Student: The target is a GCN5-related N-acetyltransferase from Methanohalobium.

Target sequence: MDSDIRIREATNVDLLSVRLLLSTCFLEMDDVAIDDFIVAETIDRTKIIGIAAEVNQNHPEIHTVAVHPNYRAKGIGSKLVRYILNRQPEQRERIYVHTVAPEFFNKLGFLRADEVYYRGYITMYYPLI

Starting minibinder: SKKSPEEYAKIIIEIAKNAEDFEPALDEGARKILELAAENPDDPKAFKELSKLLKKYGDETLKSKEKKEIIESLIKFLDYYGWLVFGDKYQ

Tutor: Every structure and outcome here is a computer prediction, and nothing has been measured in a lab.

Student: The first design has Leu84Gln, in the binder's helix 4. Is it predicted to bind more strongly or more weakly than the start?

Tutor: More strongly. Leu84 lies against the target's Leu20, while Gln84 instead hydrogen bonds to the target's Thr24 and His68. An amide probably suits this spot because it can engage polar neighbours that leucine cannot. This design becomes the incumbent, the one that further substitutions build on.

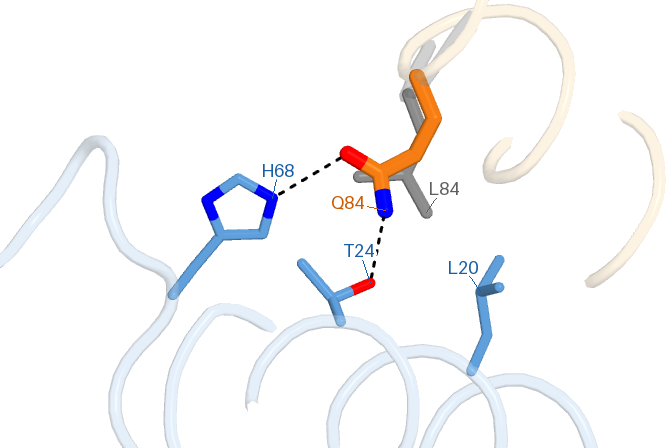
Leu84Gln near target Leu20, Thr24 and His68, with the old side chain gray, the new one orange and target residues blue. These views use one predicted model apiece and draw its polar contacts as dashes; the text counts only contacts that most of the models share.

Student: Would you keep or drop Phe77Gln, also in helix 4?

Tutor: Drop it; predicted binding suffers badly. Phe77 covers the target's Leu16 and Leu20, and with glutamine there is no reliable model of the complex. Those leucines may need the broad face of a ring against them.

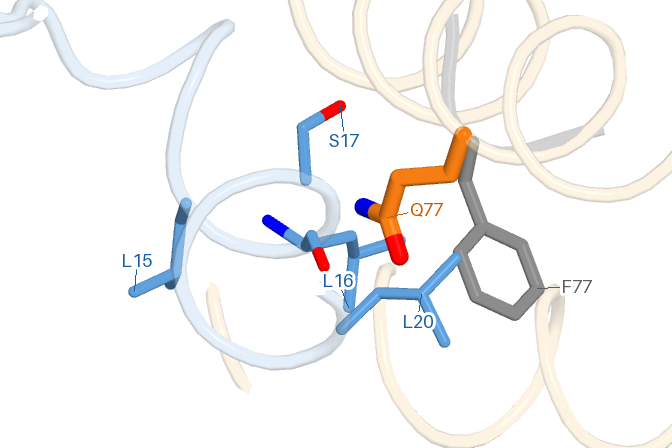
Phe77Gln laid onto the incumbent's pose, with target Leu15, Leu16, Ser17 and Leu20.

Student: How does predicted affinity change with Phe77Leu?

Tutor: It falls steeply, and the binder's placement is again uncertain. Leucine is hydrophobic, but smaller and branched, so greasiness alone seems insufficient against the target's Leu16 and Leu20.

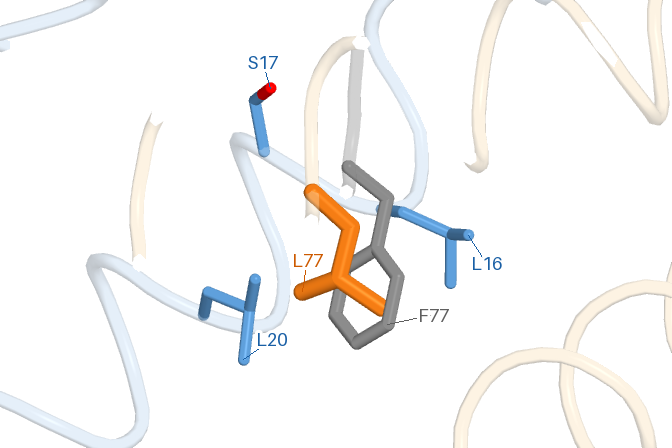
Phe77Leu beside target Leu16, Ser17 and Leu20.

Student: Is modelled binding preserved, improved or reduced by Glu23Ala, in helix 2?

Tutor: Greatly reduced. Glu23 rests against the target's Leu15 and forms a salt bridge with its Arg19. Alanine has neither the charge nor the reach, which may be why no dependable binding mode emerges.

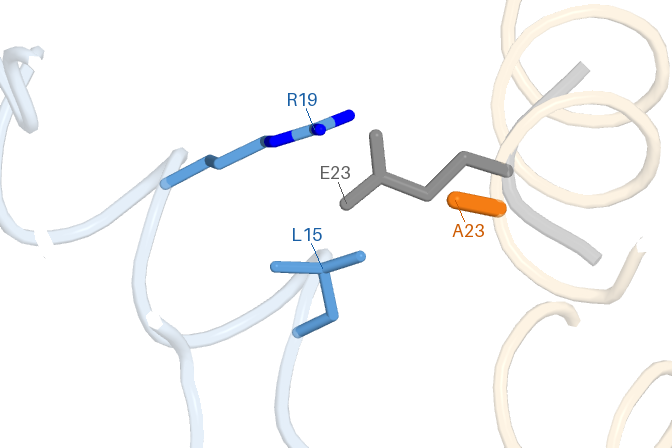
Glu23Ala beside target Leu15 and Arg19.

Student: Does Leu26Phe, along the same helix, make a stronger or weaker binder?

Tutor: A much weaker one, by prediction. Leu26 fits against the target's Leu15 and Leu16, whereas the phenylalanine design cannot be placed with confidence. A rigid, bulkier ring plausibly crowds that spot.

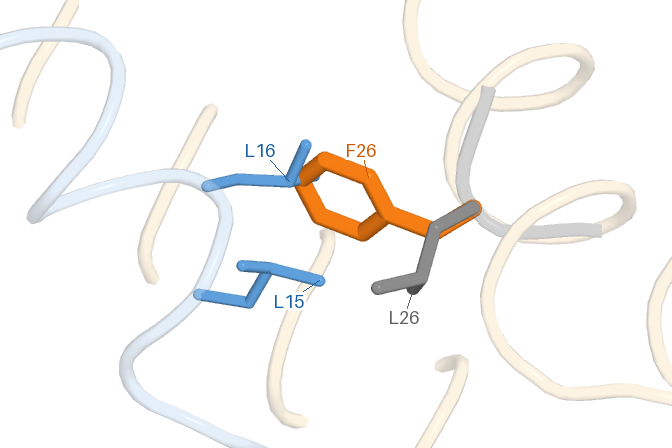
Leu26Phe superimposed on the incumbent's pose, with target Leu15 and Leu16.

Student: Should Trp83Phe, in helix 4, stay or go?

Tutor: Go; expected binding is far poorer. Trp83 spreads across the target's Lys47, His68 and Tyr71. Phenylalanine yields no trustworthy complex, perhaps because its smaller ring cannot span them.

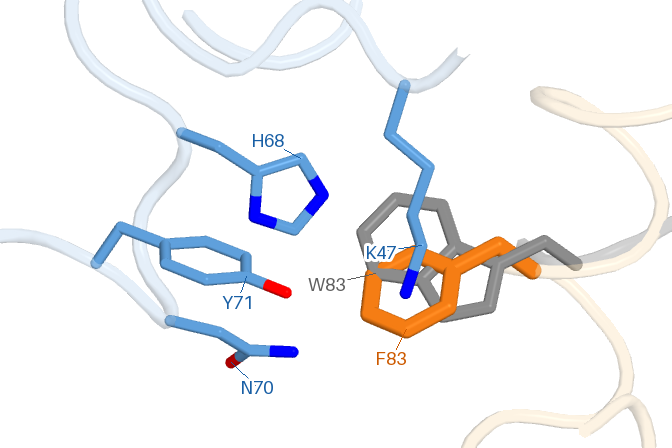
Trp83Phe near target Lys47, His68, Asn70 and Tyr71.

Student: What happens to predicted affinity with Tyr81Asp, in that same helix?

Tutor: It drops sharply. Tyr81 leans on the target's Leu20, and the aspartate design has no clear bound arrangement. Putting a short, charged group beside a leucine likely costs hydrophobic contact.

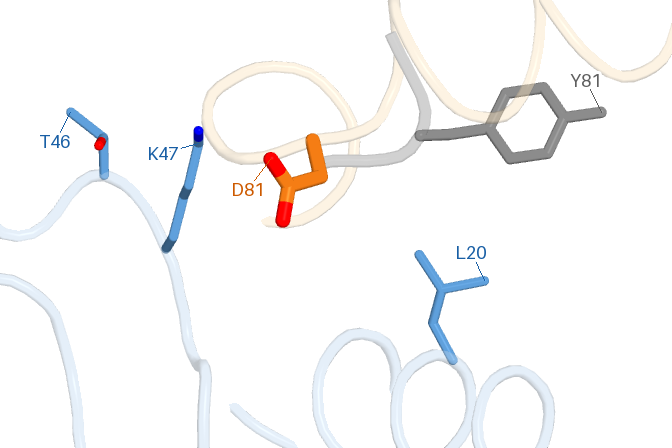
Tyr81Asp with target Leu20, Thr46 and Lys47.

Student: Does Lys76Tyr, also in helix 4, preserve, improve or reduce binding?

Tutor: It reduces predicted binding severely. Lys76 sits near the target's Arg8, so removing its positive charge might seem helpful, yet the tyrosine design finds no convincing position on the target. The contacts don't explain this.

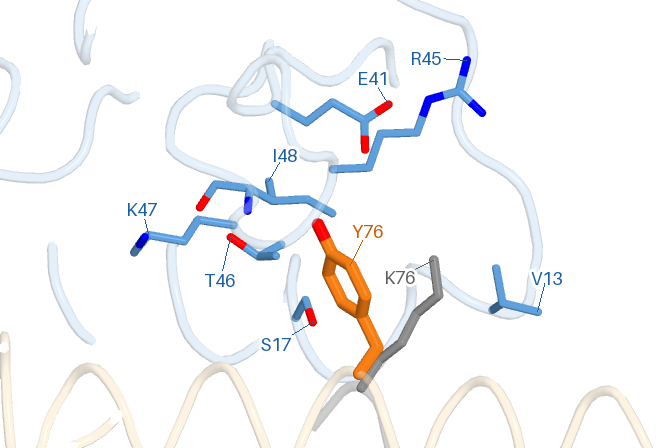
Lys76Tyr with target Val13, Ser17, Glu41, Arg45, Thr46, Lys47 and Ile48.

Student: Back in helix 2, is Glu23Asp stronger or weaker than the incumbent?

Tutor: Far weaker in the prediction, with the docking left in doubt. Aspartate keeps the charge but is one methylene shorter. Together with the alanine result, this suggests that position 23 needs glutamate's length to lie along the target's Leu15 and reach its Arg19.

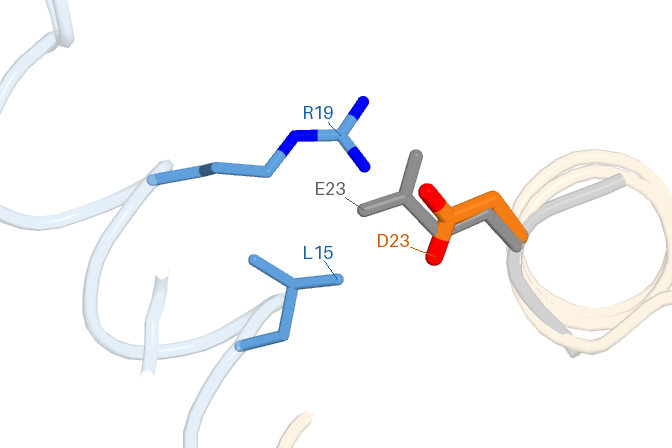
Glu23Asp beside target Leu15 and Arg19.

Student: Would you keep Ala30Glu, further along helix 2?

Tutor: No, modelled binding suffers heavily. Ala30 only grazes the target's Leu16, and glutamate leaves the complex poorly defined. A larger, charged side chain may be hard to accommodate next to that leucine.

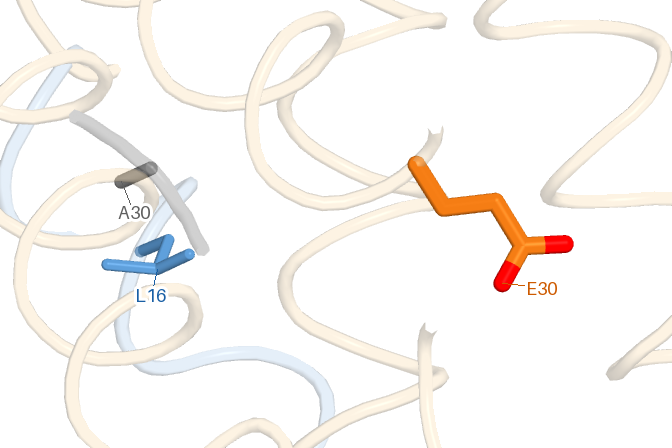
Ala30Glu overlaid on the incumbent's pose, with target Leu16.

Student: Describe the effect of Leu74Ile, in helix 4, on predicted affinity.

Tutor: It holds about steady. Either side chain just brushes the target's Leu16, so exchanging these similar residues seems to matter little. The binder's Ala30 settles against Leu16, without a clear benefit. The incumbent stays, with Leu74.

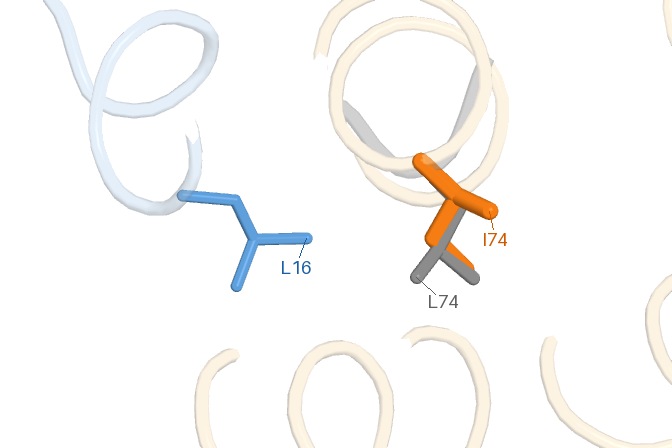
Leu74Ile beside target Leu16.

Student: Is binding preserved, improved or reduced with Phe77Met?

Tutor: Much reduced, as computed, and no credible complex appears. Methionine is hydrophobic and flexible, but like glutamine and leucine it lacks a ring. That strengthens the inference that the target's Leu16 and Leu20 favor a flat aromatic partner here.

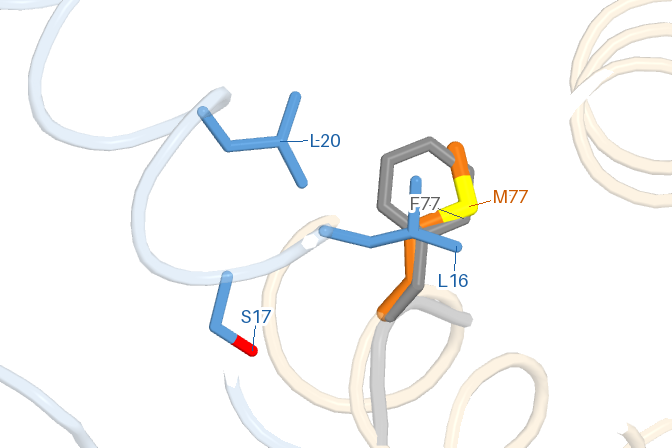
Phe77Met beside target Leu16, Ser17 and Leu20.

Student: Is the design with Ser73Ala, in helix 4, a stronger binder or a weaker one?

Tutor: It is predicted to be far stronger. Both serine and alanine sit against the target's Val13, so the contact itself is unchanged. Alanine may avoid burying a hydroxyl against valine while staying small, and it generally favors helices. The new incumbent carries Ala73 and Gln84.

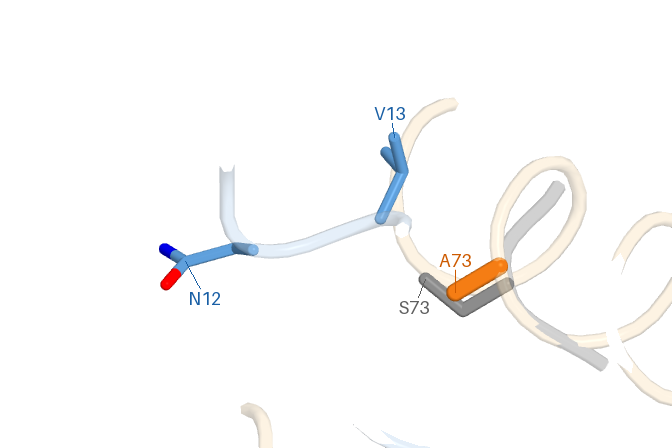
Ser73Ala beside target Asn12 and Val13.

Student: Keep or drop Phe22Tyr, in helix 2?

Tutor: Drop it; predicted binding declines. Phe22 rests on the target's Asn12. Tyr22 keeps that contact and adds a hydrogen bond to the Asn12 backbone, so the contacts don't account for the loss. An extra hydrogen bond is no guarantee of a better design.

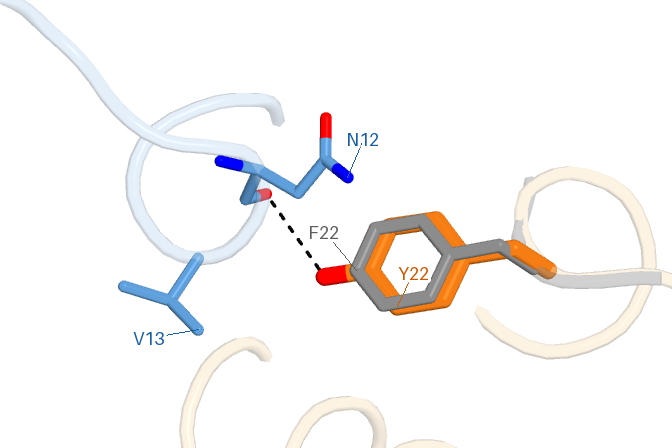
Phe22Tyr beside target Asn12 and Val13.

Student: Which way does predicted affinity move with Phe77Tyr?

Tutor: It rises. Tyr77 covers the target's Leu16 and Leu20 just as phenylalanine does, which fits a need for an aromatic ring. Why the hydroxyl helps is not evident from the contacts. Tyr77 joins Ala73 and Gln84 in the incumbent.

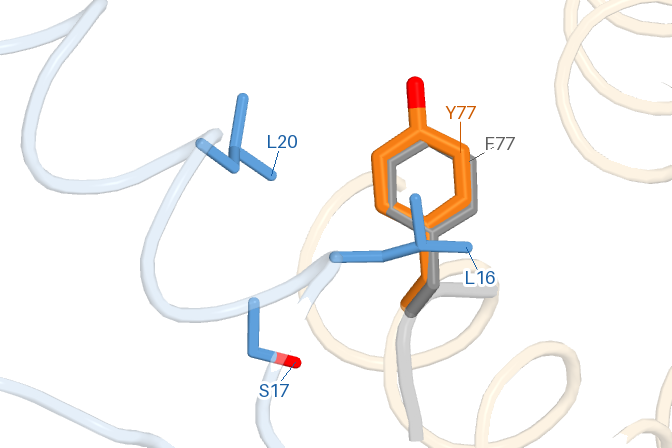
Phe77Tyr beside target Leu16, Ser17 and Leu20.

Student: Does Ala73Met leave binding preserved, improved or reduced?

Tutor: Drastically reduced in the model. Ala73 sits against the target's Val13, and with methionine the binder has no dependable placement. Given the serine and alanine results, this spot seems to suit a nonpolar side chain only if it is small. Ala73 stays.

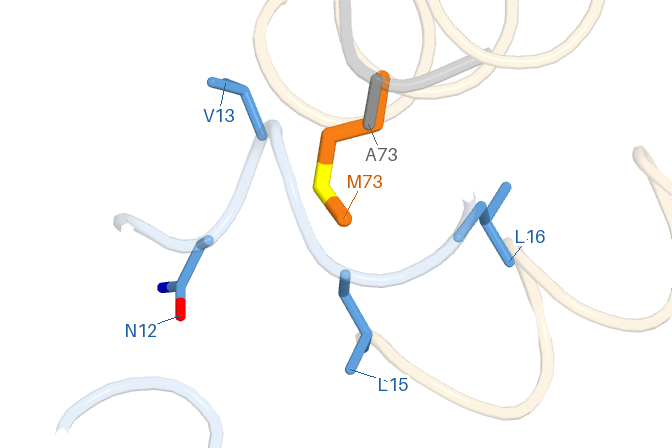
Ala73Met with target Asn12, Val13, Leu15 and Leu16.

Student: Which design is best overall?

Tutor: The one combining Ser73Ala, Phe77Tyr and Leu84Gln. It is predicted to bind far better than the start, with a confidently modelled interface.

Final sequence: SKKSPEEYAKIIIEIAKNAEDFEPALDEGARKILELAAENPDDPKAFKELSKLLKKYGDETLKSKEKKEIIEALIKYLDYYGWQVFGDKYQ

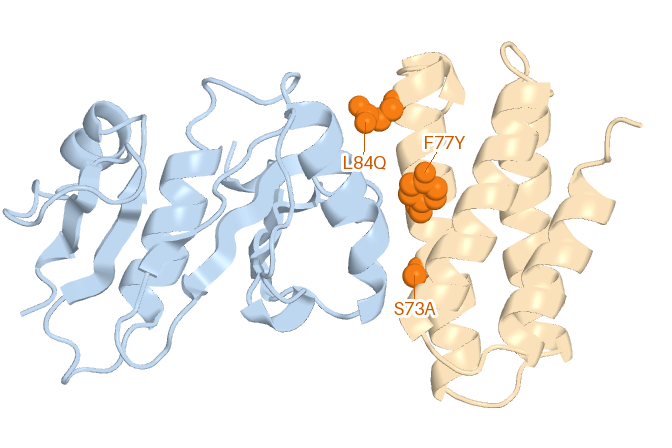
The whole final complex, with the target pale blue, the binder pale orange and the side chains that differ from the start as orange spheres.

Student: So what does this target want from a binder?

Tutor: The predictions favor closely fitted side chains from binder helices 2 and 4 around the target's helical stretch from Asn12 to Thr24, especially Val13, Leu15, Leu16 and Leu20.

On helix 4, they favor a small nonpolar residue at 73 against Val13, and an aromatic ring at 77 over Leu16 and Leu20, with tyrosine the best tried. Tyr81 also covers Leu20, the large Trp83 spans the target's Lys47, His68 and Tyr71, and Gln84 supplies hydrogen bonds to Thr24 and His68. Position 74 accepts leucine or isoleucine.

On helix 2, they favor Phe22 against the target's Asn12, the full length of Glu23 for Arg19, and Leu26 and the small Ala30 beside Leu16. The binder's Asp27 also pairs with Arg19, and its Tyr80 lies against Ser17, Leu20, Ile48 and His68 while hydrogen bonding to the Ile48 backbone, though neither position is tested by substitution.

The predictions argue against extra bulk at 26 or 73, acidic residues at 30 or 81, shorter or smaller side chains at 23 or 83, tyrosine at 22 or 76, and giving up the ring at 77.